Q: The target is a lipocalin family protein from Aureivirga. Its sequence, possibly one domain of the full protein: MKKILLFFVVATMALVSCSDDDDNNYVDPIIGNWKLEKIIQVTPDGTEVEVGDDCVIQSTINFQANGDLSSNWYDQEEGGPCEETMYTGDWSKRNDGGYNIAAQSTPGGAFELDIIYPEFRDNYAKMRVPFTPEEVSVNQHYLVFVRQ
The starting binder, which is the first parent sequence: NFSELFKGLSEEERQFVLKELMRIYRILERILKILMKILKASDSEEEREIIKEAYRIVEAILNEVLRAHKALEDQ

Co-folded model of the target and the binder:
Amino acid sequence: MKKILLFFVVATMALVSCSDDDDNNYVDPIIGNWKLEKIIQVTPDGTEVEVGDDCVIQSTINFQANGDLSSNWYDQEEGGPCEETMYTGDWSKRNDGGYNIAAQSTPGGAFELDIIYPEFRDNYAKMRVPFTPEEVSVNQHYLVFVRQ
Amino acid sequence: NFSELFKGLSEEERQFVLKELMRIYRILERILKILMKILKASDSEEEREIIKEAYRIVEAILNEVLRAHKALEDQ
């Protein structure tokens, strides 16, 4: 009698676990390869200016379905060469609708994007990523990516 | 007012000024990054407040450059 009740409890828990498989059919819109199209700087008075250069807009981020992340990020010192940094790491979906990013370059440096809240546009062909890097800054930055 | 300042530019002059404004912006952005590195490495609250004030001054100049760029771009 008691062994039969324990069996039904275990079976019930297994059935509840099976309902989680429906969530696994969801394909997160962030999955894919994204190229930086432009950077937008916004002043406190609402002035918006595109500020990316020909170097930085070569940058890409790849989000894989398995949670792997890679990025080839391009940056240029004034008067210097356009330099590539390769980042690798992981991403995950947050409960608040945002995304965690944890990536490192070789040799060692953390990727600057760590928590993002993308605004998907153009039927998920683009995403606008707010970025306000510094507490002291009064400006906002937006990274605009295009799906590749 | 920047709209008045930029009146009467040829298209070639307009494109030159837009490029120069972006060059100045990139220099100012670099200075802001350096100030932030110094701020994060500072152990002194007095030093941090001086660096924050320098940051605000440079960012105010950067924002005037952005406003000038926008005004010229909209012409």
All structures and effects discussed here are computed, not measured: each effect rests on how a structure prediction model scores the interface.

Q: The first variant combines Arg26His and Ile27Ser on the binder's helix 2 with Arg67Ile on helix 3. In the parent sequence, Arg26 forms a salt bridge with the target's Glu78, Arg67 forms one with Asp45 and also contacts Thr47, and Ile27 has no lasting contact. Is binding predicted to survive these mutations intact?

A: No, it weakens, so the parent sequence stays. His26 only grazes the target's Val51 and Asp53, Ser27 still finds no partner, and Ile67 keeps Thr47 alone. The binder's unchanged Arg30 also loses its salt bridge with Glu77. Losing three charge pairs on an acidic surface is a plausible cost, but the combination can't show which mutation matters.

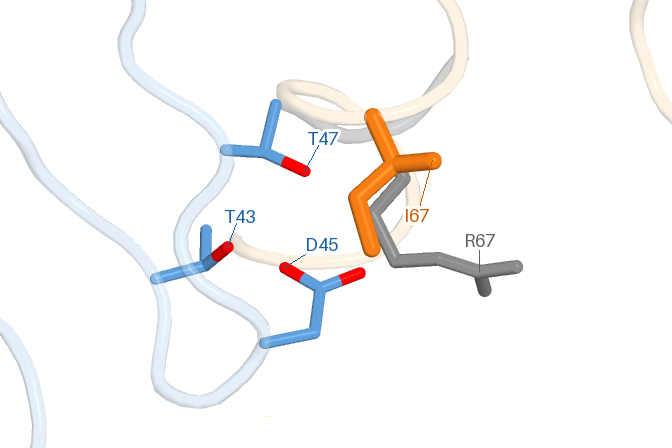
Arg67Ile in close-up, with the old side chain in gray, the new one in orange and the target's Thr43, Asp45 and Thr47 in blue. Dashes in these pictures mark polar contacts in a single prediction; the description keeps to bonds found in a majority of the models.

Q: The next variant carries Tyr25Leu, Arg26His and Met36Arg, all on helix 2. Tyr25 hydrogen-bonds to the target's Gln41 and rests against Gln41 and Val51, Arg26 pairs with Glu78, and Met36 lies against Glu134. If it were made, would it be expected to lose grip on the target?

A: Yes, its grip would loosen badly, and the parent sequence is kept. Leu25 holds Val51 but not Gln41, His26 makes only slight contact with Gly52, and Arg36 reaches Pro133 and Glu134. Arg30 switches from Glu77 to Glu78, and Lys33 gains Asp75 and the backbone of Gln76. Against that, Met22 leaves Val51 and Lys40 loses its salt bridge with Glu134. Arg36 may compete with Lys40 for that one acidic residue, though this hardly explains so large a drop.

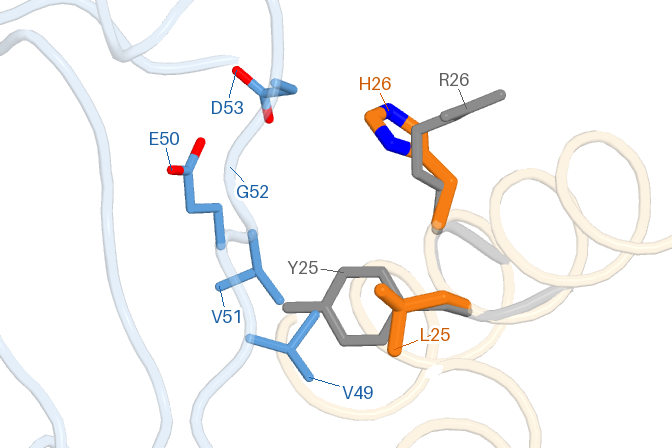
Tyr25Leu and Arg26His, with the old binder laid onto the new pose and the target's Val49, Glu50, Val51, Gly52 and Asp53 drawn.

Q: Now Tyr25Ile, Arg26His and Glu29Met, again on helix 2. The contacts of Tyr25 and Arg26 are as before, and Glu29 has only a glancing contact with the target's Gln41. In the computational model, does this trio tighten or loosen the complex?

A: It tightens the complex, and all three mutations enter the parent sequence. Ile25 and Met29 both rest against Val51, while His26 hydrogen-bonds to the backbone of Val51 and touches Asp53. The hydrogen bond to Gln41 and the salt bridge with Glu78 are gone, and Leu66 no longer touches Gln41. A likely reason is the greater nonpolar contact around Val51, but the credit belongs to the three together.

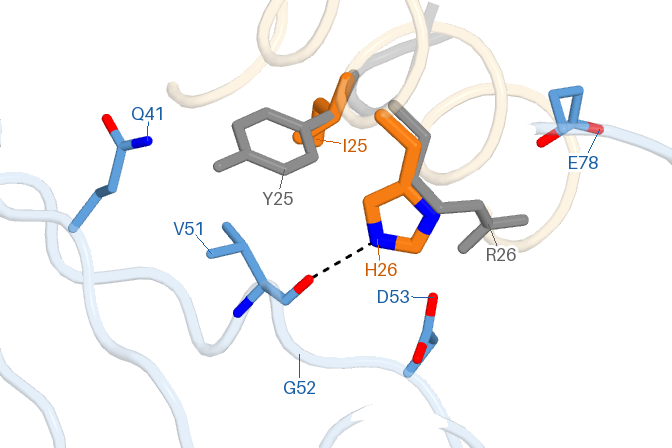
Arg26His and Tyr25Ile, with the target's Gln41, Val51, Gly52, Asp53 and Glu78 drawn.

Q: Next is a single mutation on helix 3, Glu59Ile. Glu59 hydrogen-bonds to the target's Ser137 and to the backbone of Val138, and it also touches Ser137 and Asn139. In which direction is affinity predicted to shift?

A: Sharply downward, so Glu59 stays. The model no longer places the binder reliably, which leaves no new contacts to read. Isoleucine's side chain cannot form hydrogen bonds, so the polar links to this loop are probably what is missed.

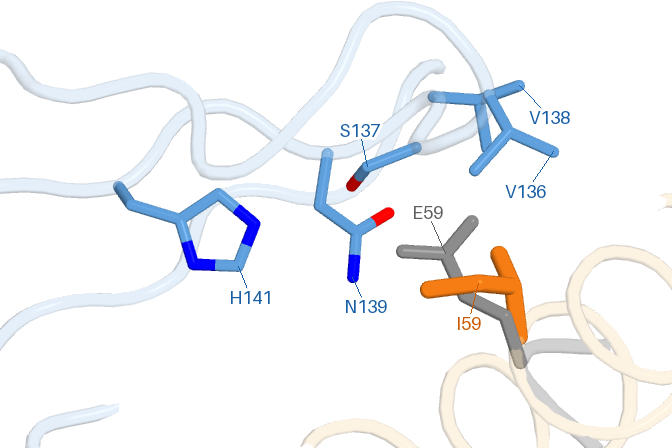
Glu59Ile, with the variant laid onto the earlier design's pose and the target's Val136, Ser137, Val138, Asn139 and His141 drawn.

Q: Another variant joins Arg30Tyr on helix 2 to Glu59Asn and Leu62Ser on helix 3. Arg30 now hydrogen-bonds to the backbone of the target's Gln76 and both touches and salt-bridges Glu77. Glu59 holds Ser137, Val138 and Asn139, and Leu62 has slight contact with Gln41 and Asn139. Is binding predicted to survive?

A: No, it weakens severely, and the parent sequence stands. The binder shifts on the target. Tyr30 still hydrogen-bonds to Glu77, Ser62 hydrogen-bonds to Gln41, and Asn59 hydrogen-bonds to Gln140 instead of holding the 137–139 stretch. Arg23 gains a salt bridge with Glu78, and Met36 trades Glu134 for Phe131 and Pro133, while Tyr55 loses Ser137 and Asn63 loses Thr43. Asparagine is shorter than glutamate and uncharged, which may be why the loop contacts go, but the three mutations can't be separated.

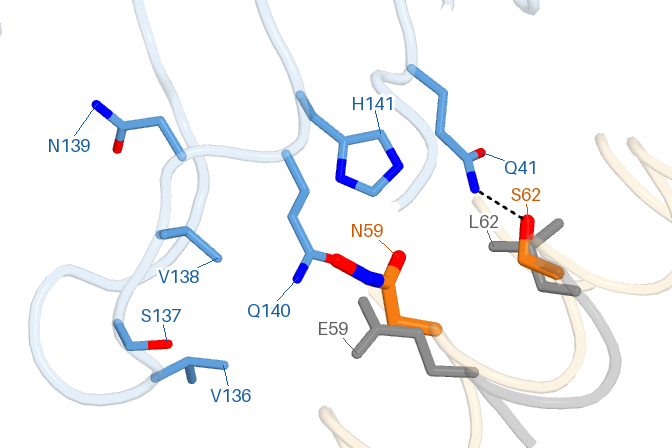
Glu59Asn and Leu62Ser, with the target's Gln41, Val136, Ser137, Val138, Asn139, Gln140 and His141 drawn.

Q: Glu59Met changes that helix 3 position alone. The glutamate's contacts with the target's Ser137, Val138 and Asn139 are the ones at stake. If this variant were made, would it be expected to lose grip?

A: Yes, its grip would loosen greatly, and Glu59 is retained. Again the model settles on no dependable placement. Methionine is about as long as glutamate but lacks its charged, hydrogen-bonding end, which suggests that polarity matters here as well as reach.

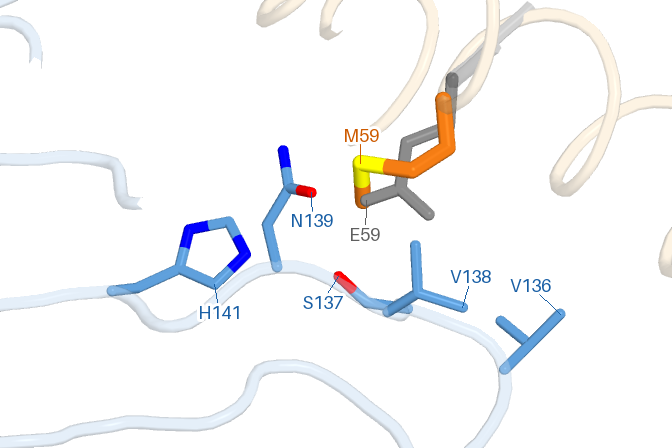
Glu59Met, with the variant laid onto the earlier design's pose and the target's Val136, Ser137, Val138, Asn139 and His141 drawn.

Q: Met36Ile is a single mutation on helix 2, where Met36 lies against the target's Glu134. Does the model tighten or loosen the complex?

A: It tightens the complex, and Ile36 joins the parent sequence. Ile36 touches the same Glu134, so the listed contacts don't explain the gain. One possibility is that isoleucine's stiffer side chain gives up less freedom on binding.

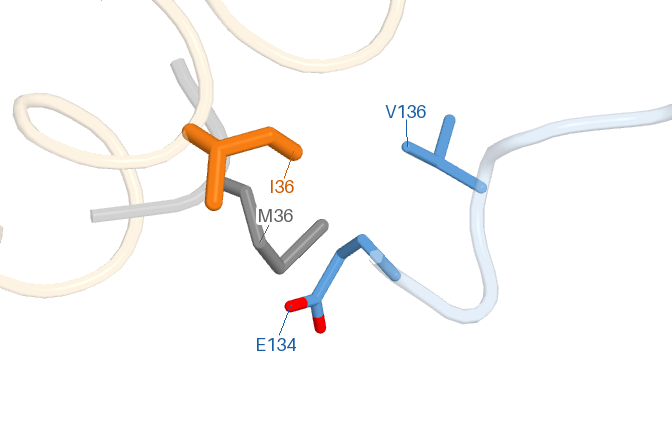
Met36Ile, with the target's Glu134 and Val136 drawn.

Q: The next variant has Ile25Leu and Lys33His on helix 2 and Arg67Lys on helix 3. Ile25 rests against the target's Val51, Lys33 has a marginal contact with Asp75, and Arg67 touches Asp45 and Thr47 and salt-bridges Asp45. Which way is affinity predicted to move?

A: Steeply downward, so none of the three is adopted. The model gives no trustworthy placement. Leucine is still nonpolar and lysine still positive, so simple chemistry doesn't account for the size of the loss, and the combination hides its source.

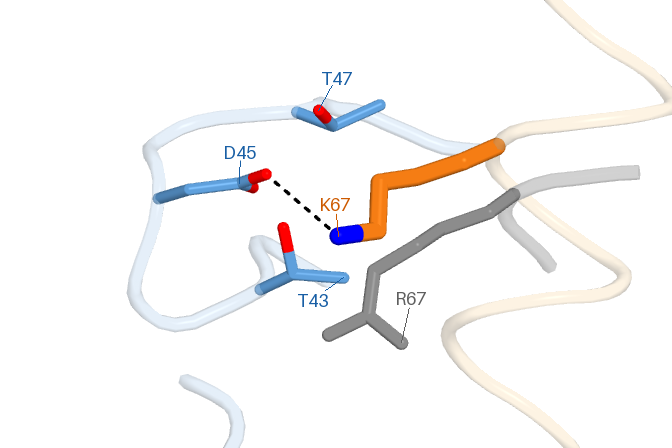
Arg67Lys, with the target's Thr43, Asp45 and Thr47 drawn.

Q: His26Arg restores the starting residue at one helix 2 position. His26 hydrogen-bonds to the backbone of the target's Val51 and touches Asp53. Is binding predicted to survive the mutation intact?

A: No, it weakens, and His26 stays. Arg26 still touches Asp53, but its hydrogen bond goes to the backbone of Gly52 rather than Val51. The smaller histidine seems to suit this spot better, even though arginine brings a full positive charge to an acidic neighborhood.

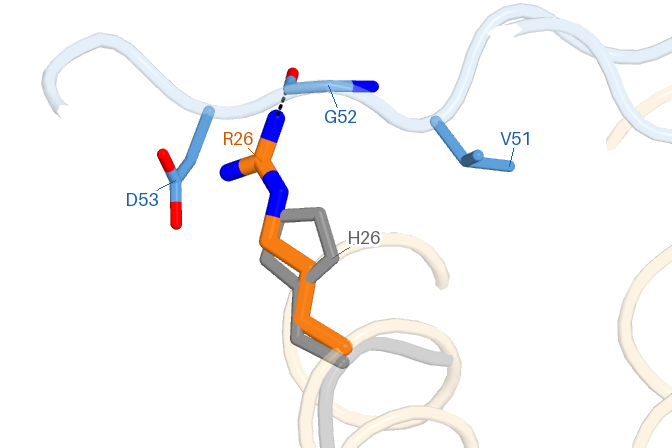
His26Arg, with the target's Val51, Gly52 and Asp53 drawn.

Q: Here His26Arg comes with Met29Gln, also on helix 2, and Arg67Lys on helix 3. Met29 rests against the target's Val51, His26 holds Val51 and Asp53, and Arg67 holds Asp45 and Thr47. Would this variant be expected to lose its grip?

A: Yes, its grip would loosen drastically, and the parent sequence remains. Arg26 salt-bridges Asp53, and Lys67 keeps both the salt bridge with Asp45 and the contact with Thr47. Gln29, however, has only faint contact with Gln41 and Val51, and Ile25 comes away from Val51 too. The loss of nonpolar contact at Val51 is a likely contributor, though no single mutation can be blamed.

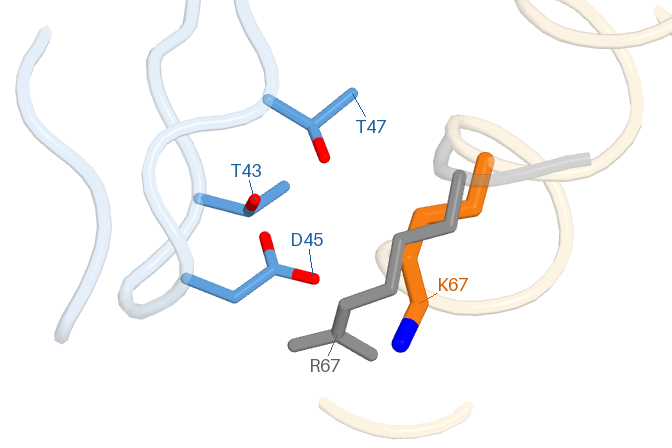
Arg67Lys, with the target's Thr43, Asp45 and Thr47 drawn.

Q: Arg67Ile is now tried alone on helix 3, putting at stake the salt bridge with the target's Asp45 and the contacts with Asp45 and Thr47. Does the model tighten or loosen the complex?

A: Neither; the modelled complex is about as strong as before, and Arg67 is kept. Ile67 still touches Thr47 but gives up Asp45. That salt bridge probably contributes little, as can happen when charges remain exposed to water.

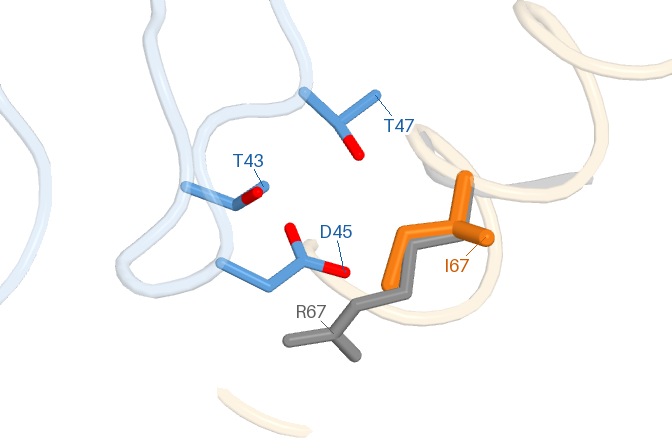
Arg67Ile, with the target's Thr43, Asp45 and Thr47 drawn.

Q: Arg30Lys is a single mutation on helix 2. Arg30 hydrogen-bonds to the backbone of the target's Gln76, and touches and salt-bridges Glu77. In which direction is affinity predicted to shift?

A: Neither direction; it is likely about unchanged, and the parent sequence keeps Arg30. Lys30 rests against Glu78 instead, while Lys40 gains a salt bridge with Glu134. Keeping a positive charge beside these acidic residues may be enough.

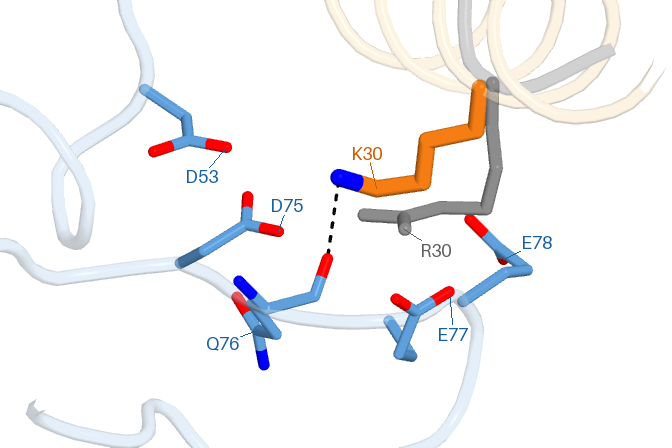
Arg30Lys, with the target's Asp53, Asp75, Gln76, Glu77 and Glu78 drawn.

Q: Ile27Ser, also on helix 2, stands alone this time. Ile27 has no more than a passing contact with the target's Glu78. Is binding predicted to survive intact?

A: Yes, about intact, without improving, so Ile27 remains. Ser27 hydrogen-bonds to Glu78. Any benefit from that bond is probably small at such a lightly used position.

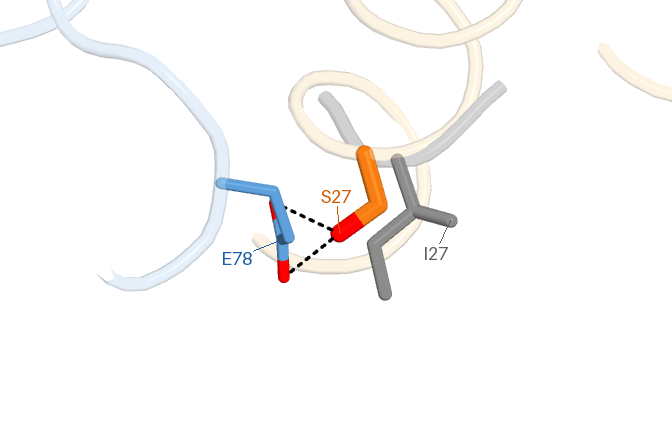
Ile27Ser, with the target's Glu78 drawn.

Q: Three helix 3 mutations come next: Tyr55Asp, Glu59Leu and Leu66Tyr. Tyr55 rests against the target's Val136 and Ser137, Glu59 holds Ser137, Val138 and Asn139, and Leu66 touches Thr43 and Val49. If this variant were made, would it be expected to lose grip?

A: Yes, its grip would loosen severely, and the parent sequence stands. No reliable placement emerges. Leu59 removes the polar group, as isoleucine and methionine did, which may be sufficient by itself; what the other two mutations add is unknown.

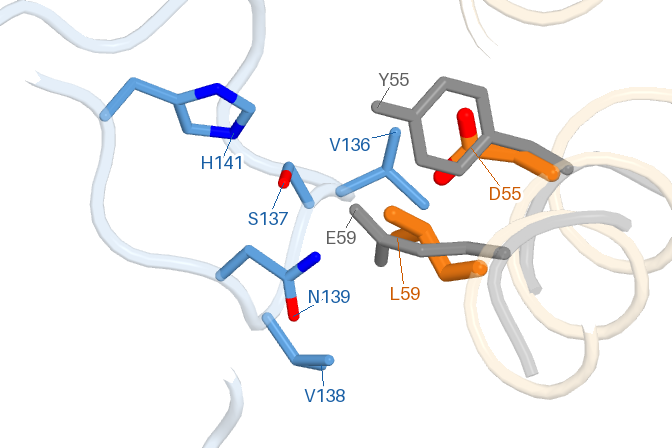
Glu59Leu and Tyr55Asp, with the variant laid onto the earlier design's pose and the target's Val136, Ser137, Val138, Asn139 and His141 drawn.

Q: Ile27Ser and Arg67Ile return together, joined by Ile36Val on helix 2. Ile36 rests against the target's Glu134, Ile27 skims Glu78, and Arg67 holds Asp45 and Thr47. Does the model tighten or loosen the complex?

A: Neither; the modelled complex is much the same, and the parent sequence is unchanged. Ser27 hydrogen-bonds to Glu78, Val36 stays against Glu134, and Ile67 keeps Thr47 without Asp45. Valine resembles isoleucine in shape, only smaller, which fits the lack of effect.

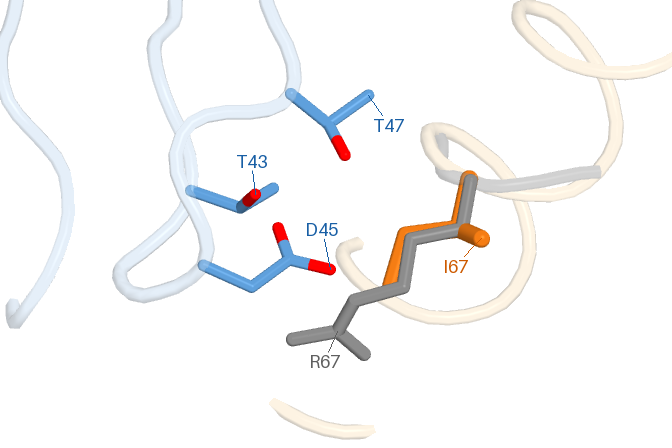
Arg67Ile, with the target's Thr43, Asp45 and Thr47 drawn.

Q: Ile25Pro puts a proline within helix 2, where Ile25 rests against the target's Val51. Which way is affinity predicted to go?

A: Far downward, so Ile25 stays. Pro25 has no lasting contact, His26 loses both Val51 and Asp53, and Leu66 on helix 3 loses Thr43. Proline disrupts helices, so the damage probably spreads beyond the one side chain.

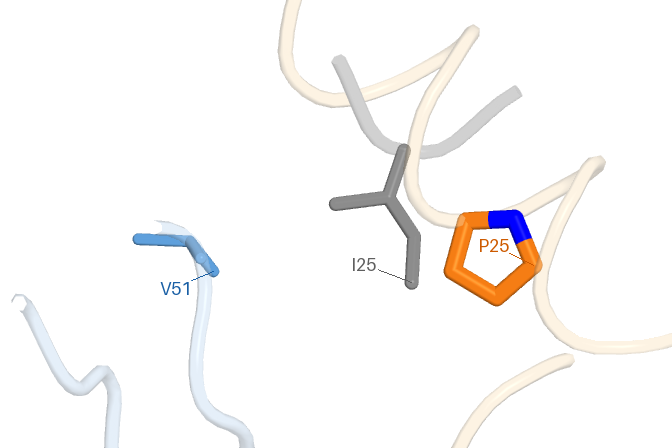
Ile25Pro, with the target's Val51 drawn.

Q: This variant has His26Phe and Ile36Met on helix 2 and Leu62Glu on helix 3. His26 holds the target's Val51 and Asp53, Ile36 lies against Glu134, and Leu62 has slight contact with Gln41. Is binding predicted to survive?

A: No, it weakens, and the parent sequence is kept. Phe26 still touches Val51 and Asp53 but cannot replace histidine's side-chain hydrogen bond. Met36 stays on Glu134, Glu62 hydrogen-bonds to Gln41, and Ile25 loses Val51. The lost contacts at Val51 may matter, but the share of each mutation is unresolved.

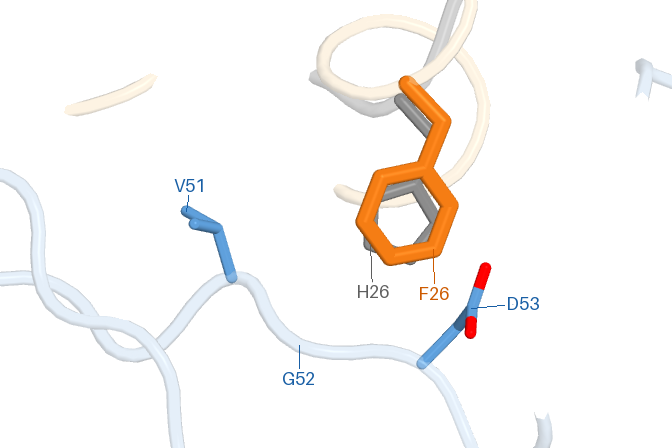
His26Phe, with the target's Val51, Gly52 and Asp53 drawn.

Q: Which design do the predictions rank best?

A: The parent sequence carrying Tyr25Ile, Arg26His, Glu29Met and Met36Ile, which is predicted to bind far better than the starting binder: NFSELFKGLSEEERQFVLKELMRIIHILMRILKILIKILKASDSEEEREIIKEAYRIVEAILNEVLRAHKALEDQ

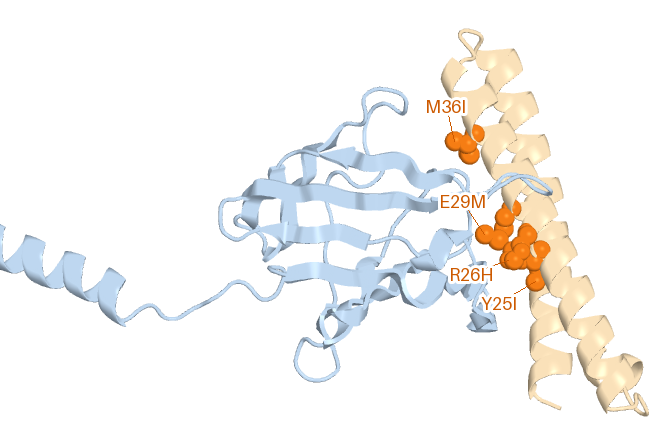
The whole final complex, with the target in pale blue, the binder in pale orange and the side chains that differ from the start as orange spheres.

Q: What does this target want from a binder?

A: The predictions most clearly favor a glutamate at 59, facing the target's 137–139 loop. Isoleucine and methionine each fail there alone, and asparagine and leucine appear only in failing combinations. Nonpolar residues at this position are the first thing to avoid.

Around the target's Val51, they favor nonpolar Ile25 and Met29 flanking His26, which can hydrogen-bond to the backbone. Histidine beats arginine at 26 in a direct comparison, but only within this setting; the gain on first adopting the trio belongs to all three. Proline at 25 is strongly disfavored, while leucine there has been seen only in losing combinations.

Against Glu134, isoleucine at 36 is favored over methionine, and valine appears tolerable. Arginine there is suspect, though never tested alone.

Positions 27 and 67 look forgiving: serine and isoleucine, respectively, cost little on the improved design. Lysine at 67 remains unclear, since it appears only in combinations that fail. At 30, beside the acidic 76–78 stretch, arginine and lysine serve about equally well.

Tyr55, against Val136 and Ser137, and Leu66, against Thr43 and Val49, seem worth keeping for their contacts, but neither has been tested apart from a change at 59.